Target, epoxyqueuosine reductase QueH from Thermotoga maritima: MGTVLIHVCCAPDLLTTIFHVRDAEFFFYNPNIQPLSEYEKRREAVDKVANHFSLNVRYGEYSTEEIRKWYTAVKDYKDLGEGSKRCERCISFLLERTAQEARKRGHESFSTTLLASPRKNLPMIENIGKTIEEKYGVKFFFKNFRKGGAYQEGVRLSKELGIYRQNYCGCVFSLLERREKHAEISRKRGHM

Starting design, a 63-residue minibinder: DELDLLYSVVEYARSKGTDLTFKEFKDLAREYLDEKGYDDFEAFTKDLPVFYFVFFDDDDDDI

In silico complex, binder last:
């Protein structure tokens, strides 16, 4: 058995994930997060968790080239909203890169902290993982990471450790959609 | 906030032209930020490509 390589989306989901799997290598790779300041907040939070629990975290590239690759993967679906085909393509992109890294480094399997998220469609992620497994010959380790009290423990540890908690998925499209929602709320409050 | 600044950069660039290359957009962004007194342009440049793609033209091979 090689260790599993687990994609890390954020610190709160990492905390939930390690309830179930700690003997792993973690891969923080998120060119989908904008702006840079938000990326840095999430990276710093992950680093804090990693230091506290002595986790082995590899930090992936966050460059214009990687951001362009991500954008190209999702741009045709940019207007479909959060949770749509856009997010499916985003997750596919991240997990494909994770499987590629796992293959390169000799890991037998890969997974993702997205399986700890209460907002994600786990059957969809499982299907993506299986497709990538067939393509790269690296097993997709599927588990509902939020079960067994893990989600509650992750929330407790997040508060105890003062971990930054994000308030949008991270991508420019989600950011712009959040801004439009706030503008709509302000217009409704301003109507007399 | 940071998003408001990015929108201001986009508005400034649009006032200068409609068919900007990324290089032209980046140069205008630097000009705008220098005028406003921002001194961390290099960190800011990481955000410029996605805003260029979203608001101008996502086919520029020179990015």
């Amino acid at each position: 058995m090689g260790t599993v390589l687990i994609h890390v989306c954020c610190a709160p989901d990492l905390l939930t994930t390690i309830f179930h799997v700690r003997d792993a290598e973690f891969f923080f790779y998120n060119p989908n997060i904008q702006p840079l300041s938000e990326y840095e907040k999430r990276r710093e939070a992950v680093d804090k968790v990693a230091n506290h629990f002595s986790l082995n975290v590899r930090y992936g590239e966050y460059s214009t080239e990687e951001i362009r690759k991500w954008y190209t993967a999702v741009k045709d679906y940019k207007d479909l909203g959060e949770g749509s085909k856009r997010c499916e393509r985003c997750i596919s992109f991240l997990l494909e890169r994770t499987a590629q890294e796992a293959r390169k480094r000799g890991h037998e399997s890969f997974s993702t902290t997205l399986l700890a998220s209460p907002r994600k469609n786990l059957p969809m992620i499982e299907n993506i993982g299986k497709t990538i497994e067939e393509k790269y010959g690296v097993k997709f380790f599927f588990k509902n990471f939020r079960k067994g009290g893990a989600y509650q423990e992750g929330v407790r540890l997040s508060k105890e450790l003062g971990i930054y908690r994000q308030n949008y998925c991270g991508c420019v499209f989600s950011l712009l959609e959040r801004r439009e929602k706030h503008a709509e709320i302000s217009r409704k409050r301003g109507h007399m | 906030d940071e998003l408001d600044l990015l929108y201001s950069v986009v508005e400034y660039a649009r006032s200068k032209g409609t068919d900007l290359t990324f290089k032209e957009f980046k140069d205008l962004a630097r000009e705008y930020l220098d005028e406003k007194g921002y001194d961390d342009f290099e960190a800011f440049t990481k955000d410029l490509p996605v805003f260029y793609f979203v608001f101008f033209d996502d086919d520029d091979d020179d990015i």

The site on the target comprises Q34 to S37, a mostly helical stretch from Y62 to K78, and a helical face bearing V172, F173, L175, L176 and R179. Binder helix 1 lies against target P35, L175, L176 and R179, helix 3 touches all three segments, and an acidic tail reaches target R68 and K75.

All structures and binding outcomes here are computational predictions, and none comes from an experiment. Each mutant is made from the parent, the best design up to that point. Residues belong to the binder unless identified as the target's.

## Mutant 1

Y7F, A43S and D60V together give a binder predicted to be looser than the parent. F7 rests on target L176 and R179 as the tyrosine does, and position 43 still only grazes target L36. In the tail, the backbone hydrogen bond of residue 60 moves from target R68 to K75. D58 gains a salt bridge to target K78, while D59 loses its bridge to target K75 and approaches the like charge of target D76. That repulsion may contribute, but no single change can be blamed.

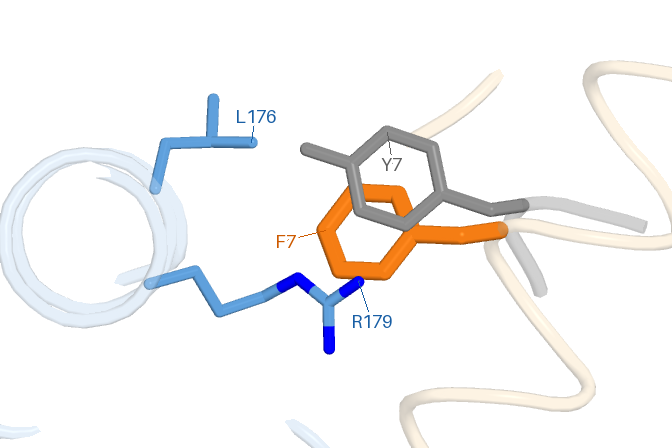
Y7F beside target L176 and R179, with the old side chain in gray, the new one in orange and target residues in blue. Dashes in these pictures mark polar contacts in a single prediction; the discussion ignores those that don't recur across predictions.

## Mutant 2

For E2Y, D47L and P49Y, predicted affinity declines sharply. In the parent, E2 and D47 both touch target P35 and form hydrogen bonds to target S37 and the target L36 backbone, respectively, while P49 meets target T64. The mutant cannot be placed reliably, so its contacts are unknown. Leucine's inability to form the aspartate's hydrogen bond is one possible cause.

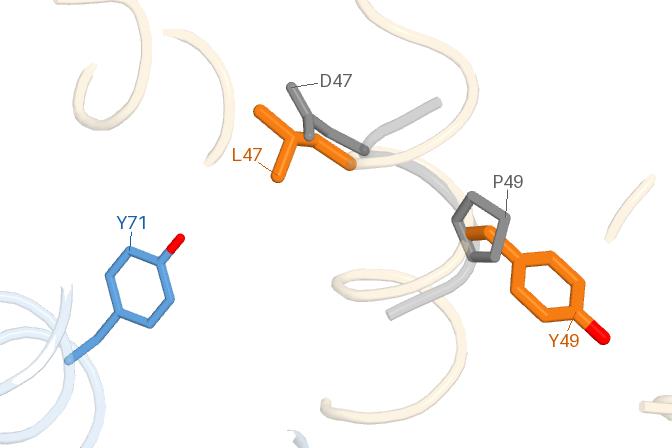
D47L and P49Y with target Y71, the parent overlaid on the new pose.

## Mutant 3

E2T, L3M and D58W probably loosen binding, as modelled. T2 stays against target P35 but lacks the hydrogen bond to target S37. M3 keeps target L175 and exchanges target R179 for P35. Residue 58 moves from target Y71 to R68, which loses its hydrogen bond to the D60 backbone, and F53 gains target I67. The new packing apparently fails to make up for the lost contacts.

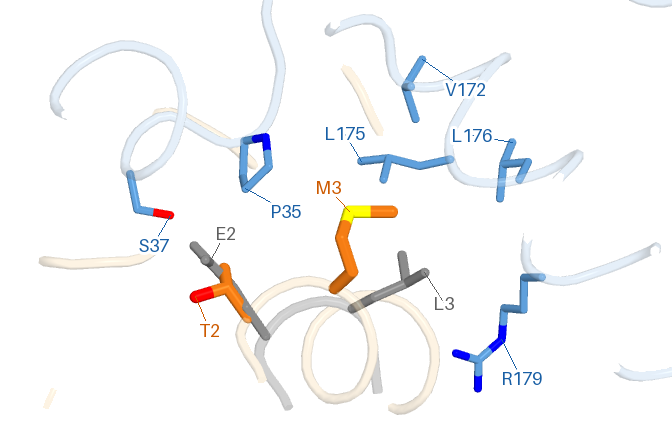
L3M and E2T among target P35, S37, L175 and R179.

## Mutant 4

With L3R, D47M and F53D, the binder is expected to be looser than the parent. It adopts a different pose in which none of the three new residues holds a stable contact. This removes L3 from target L175 and R179, D47 from target P35 and L36, and F53 from target R68 and Y71. Putting charges at two packing positions while removing a hydrogen bond acceptor plausibly undermines the original pose.

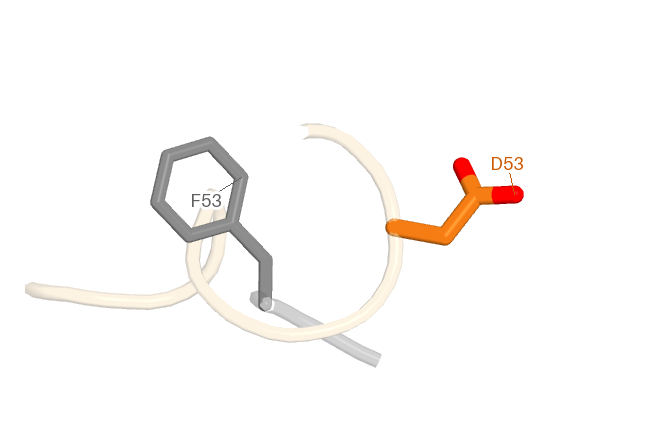
F53D with the parent overlaid on the new pose and no target residue near enough to draw.

## Mutant 5

For V54A, computed affinity falls steeply. V54, in helix 3, sits against target V172 and F173, and with alanine there the binder has no well-defined position on the target. As this is the only change, the loss traces to two methyl groups. The likely explanation is that valine fills a hydrophobic spot that alanine is too short to reach.

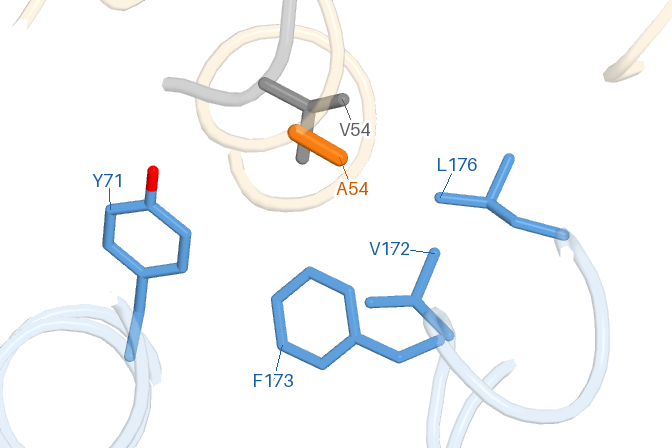
V54A with target Y71, V172, F173 and L176.

## Mutant 6

I63E probably weakens binding, according to the prediction. The terminal isoleucine only brushes target T64 and R68, and the glutamate finds no lasting partner. The pose nevertheless shifts. L6 and F51 reach target P35 and E11 pairs with target R179, but D47 leaves target P35, F51 leaves target V172, and F53 loses its backbone hydrogen bond to target Y71. The faint contacts of I63 do not explain so wide a rearrangement.

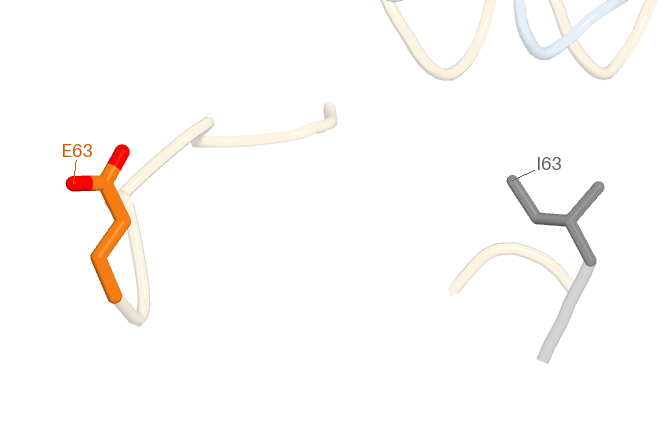
I63E with the parent superposed on the new pose and no target residue within drawing range.

## Mutant 7

A43V, D47V and D58E yield a binder predicted to be far looser than the parent. No dependable pose emerges. In the parent, A43 is marginal to target L36, D58 leans on target Y71, and D47 bonds to the target L36 backbone. A valine side chain cannot make that bond, and two added β-branched residues may also strain helix 3, although neither effect is isolated.

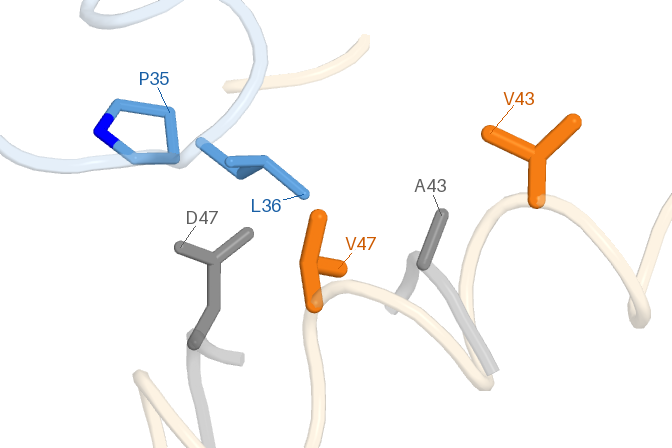
D47V and A43V next to target P35 and L36.

## Mutant 8

For P49N, predicted affinity holds steady, and the parent is retained. Asparagine contacts target T64 as proline does, suggesting that this contact does not require the ring. D57 and D62 gain salt bridges to target K75, and D59 gains one to target K78. These may offset the packing that K46, F51 and V54 lose with target L36, V172 and F173, respectively.

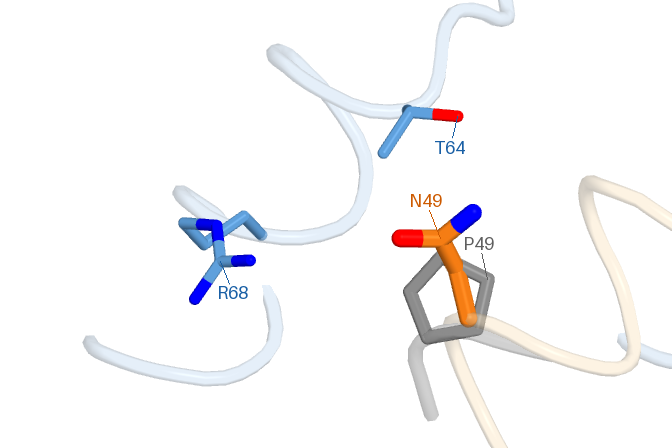
P49N near target T64 and R68.

## Mutant 9

E2V, D19N and F53W probably tighten binding, as modelled, and this mutant becomes the parent. W53 keeps the phenylalanine's contacts with target R68 and Y71, including the backbone hydrogen bond, and extends to target T64 and I67. V2 gives up the glutamate's contacts, residue 19 remains off the interface, and D59 and D60 lose their links to target K75 and R68. The broader indole surface is the most plausible source of the gain, though the three changes are not separated.

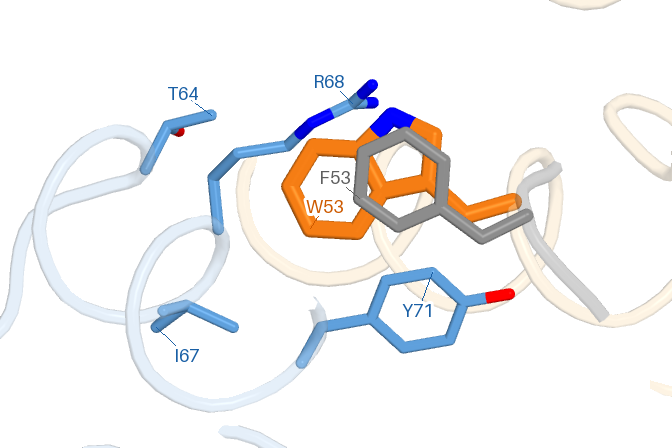
F53W against target T64, I67, R68 and Y71.

## Mutant 10

With D47V, W53Y and D62R, the binder is expected to be much looser than the parent. Its placement on the target is uncertain. D62 has no regular partner in the parent, whereas D47 engages target P35 and L36, and W53 spans target T64 to Y71. D47V is shared with mutant 7, which casts suspicion on it, but the smaller ring at 53 or the reversed charge at 62 may also matter.

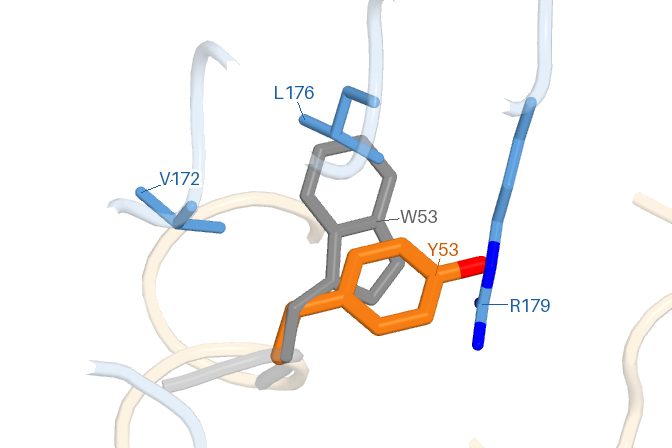
W53Y with target V172, L176 and R179, the parent overlaid on the new pose.

## Mutant 11

For Y7F alone, predicted affinity improves slightly, and the change is carried forward. The ring still lies on target L176 and R179, so the hydroxyl appears dispensable. L3 gains contact with target P35, and D60 gains a salt bridge to target K75. The decline in mutant 1, which also carries Y7F, may therefore reflect its companion changes or its different parent.

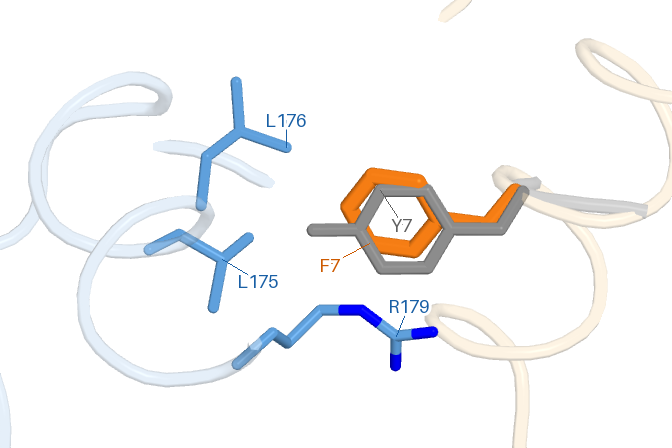
Y7F alongside target L175, L176 and R179.

## Mutant 12

L3S, F44L and V50I probably strengthen binding, by computation, and all three pass into the parent. V50 touches target Q34 and I67, while I50 also reaches target Y71 and V172. S3 keeps target L175 but releases target P35, which V2 now contacts, and V54 gains target Y71. Position 44 is off the interface before and after. The extra carbon at 50 may fill space between the two target helices, but its share of the gain is not isolated.

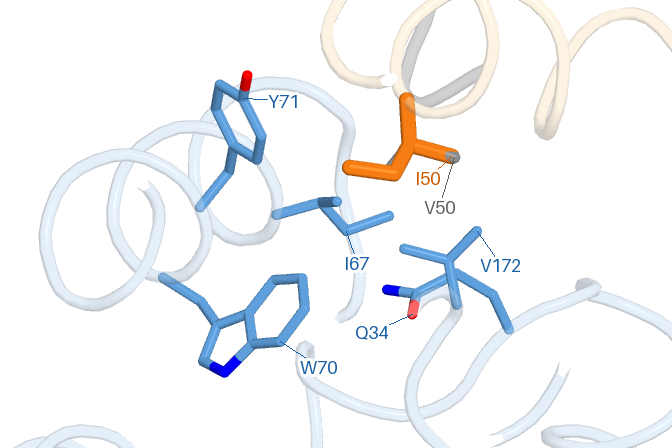
V50I amid target Q34, I67, W70, Y71 and V172.

## Mutant 13

V2I leaves the binder predicted to be on par with the parent, and it is not adopted. Both side chains rest on target P35, and no other contact changes. The added carbon seems to find nothing more to cover at this end of helix 1.

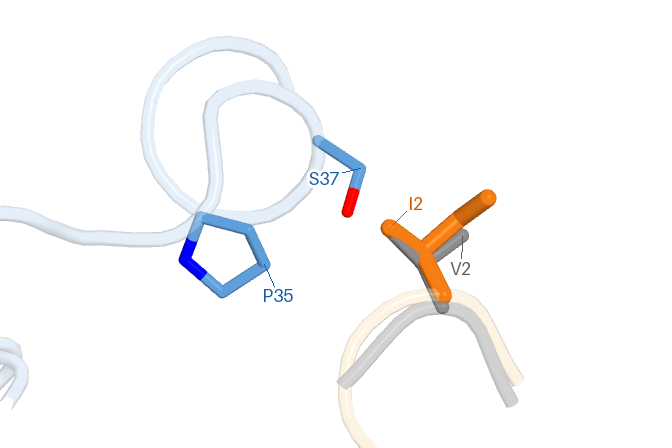
V2I beside target P35 and S37.

## Mutant 14

For W53D, modelled affinity declines. Aspartate forms a salt bridge with target R68 and retains both the packing and the backbone hydrogen bond with target Y71, but it loses target T64 and I67. I50 also leaves target V172. New contacts from V2 to target S37 and from D57 to target Y71 and K75 do not compensate. This single change suggests that broad nonpolar coverage is worth more here than a matching charge.

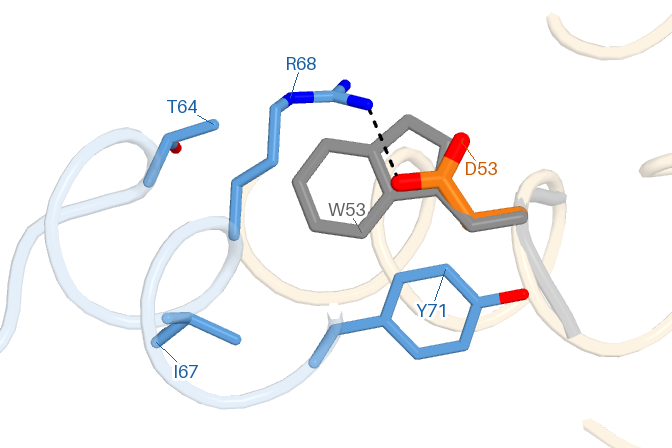
W53D facing target T64, I67, R68 and Y71.

## Mutant 15

The combination of S3E, E11D and D60V is probably indistinguishable from the parent in predicted binding, and it is not kept. E3 adds salt bridges to target R178 and R179, while the shorter D11 loses the bridge to target R179. V60, where the aspartate has no stable contact, lies against target R68 and Y71 and makes a backbone hydrogen bond to the former. W53, however, loses target T64 and I67. Gains and losses appear to cancel.

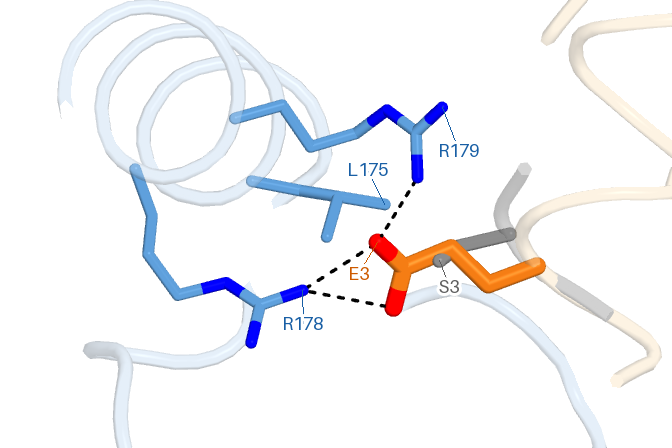
S3E with target L175, R178 and R179.

## Mutant 16

E11D, T18G and D60V give a binder expected to match the parent, which stays in place. Here D11 keeps the salt bridge to target R179, but D4 loses its own. Residue 18 remains away from the target. V60 contacts target R68, Y71 and K75, and the tail gains backbone hydrogen bonds to target R68 and K75. As in mutant 15, extra tail contacts bring no net benefit, perhaps because ordering a flexible segment has a cost.

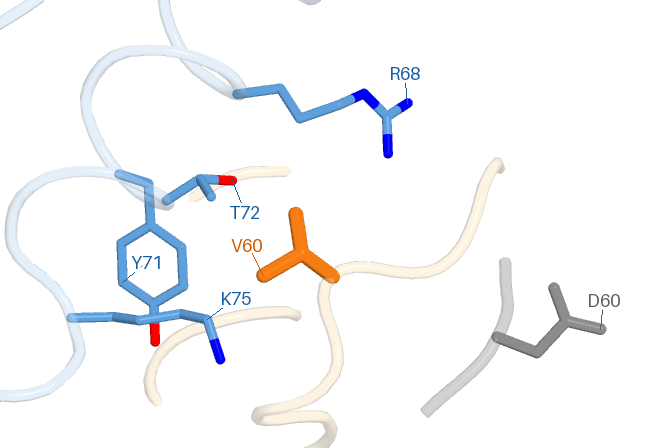
D60V with target R68, Y71, T72 and K75, the parent superposed on the new pose.

## Mutant 17

For P49T, I50N and F51T, predicted affinity drops greatly. The mutant has no credible bound arrangement. In the parent, P49 meets target T64, I50 sits among target Q34, I67, Y71 and V172, and F51 covers target V172. Since position 49 tolerates asparagine in mutant 8, the polar replacements at 50 and 51 are the likelier cause, as both remove hydrophobic surface from the middle of the interface.

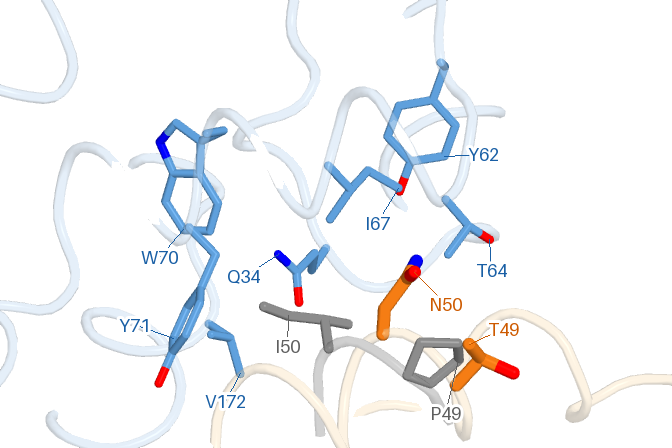
I50N and P49T among target Q34, T64, I67, Y71 and V172.

## Final design and site preferences

The best design is mutant 12, which carries E2V, L3S, Y7F, D19N, F44L, V50I and F53W. It is predicted to bind far better than the starting design, and its interface is modelled with confidence.

Final sequence: DVSDLLFSVVEYARSKGTNLTFKEFKDLAREYLDEKGYDDFEALTKDLPIFYWVFFDDDDDDI

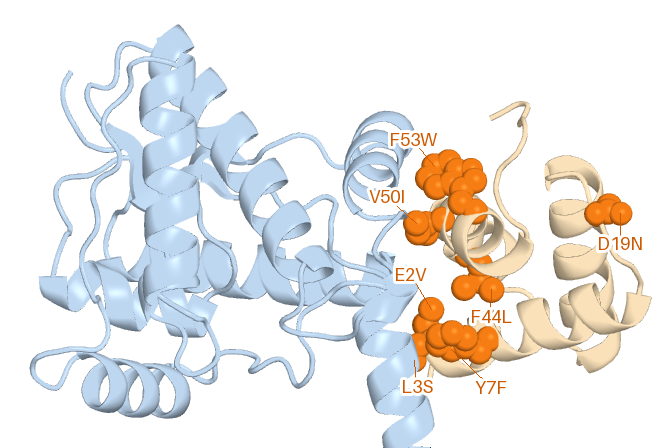
The whole final complex, with the target in pale blue, the binder in pale orange and side chains that differ from the start as orange spheres.

The predictions favor a hydrophobic face on helix 3 that spans the two target helices. Isoleucine at 50 reaches target I67, Y71 and V172, tryptophan at 53 covers target T64, I67, R68 and Y71, and valine at 54 fits against target V172 and F173. Single changes support the choices at 53 and 54, whereas the case for 50 rests on combined changes. F51 and F55 extend this face over target V172 and L176. Aspartate is favored at 47, where it bonds to the target L36 backbone: every mutant that replaces it fares worse, although each carries other changes too.

On helix 1, the predictions slightly favor phenylalanine over tyrosine at 7, against target L175, L176 and R179, with acidic residues at 4 and 11 pairing with that arginine. Positions 2, 3 and 49 each accept more than one side chain. The changes to avoid are shrinking V54, trading the ring at 53 for an acid and, less certainly, making 50 and 51 polar or 47 hydrophobic. Extra contacts from the tail offer no dependable predicted gain, and a further acid at position 63 is disfavored.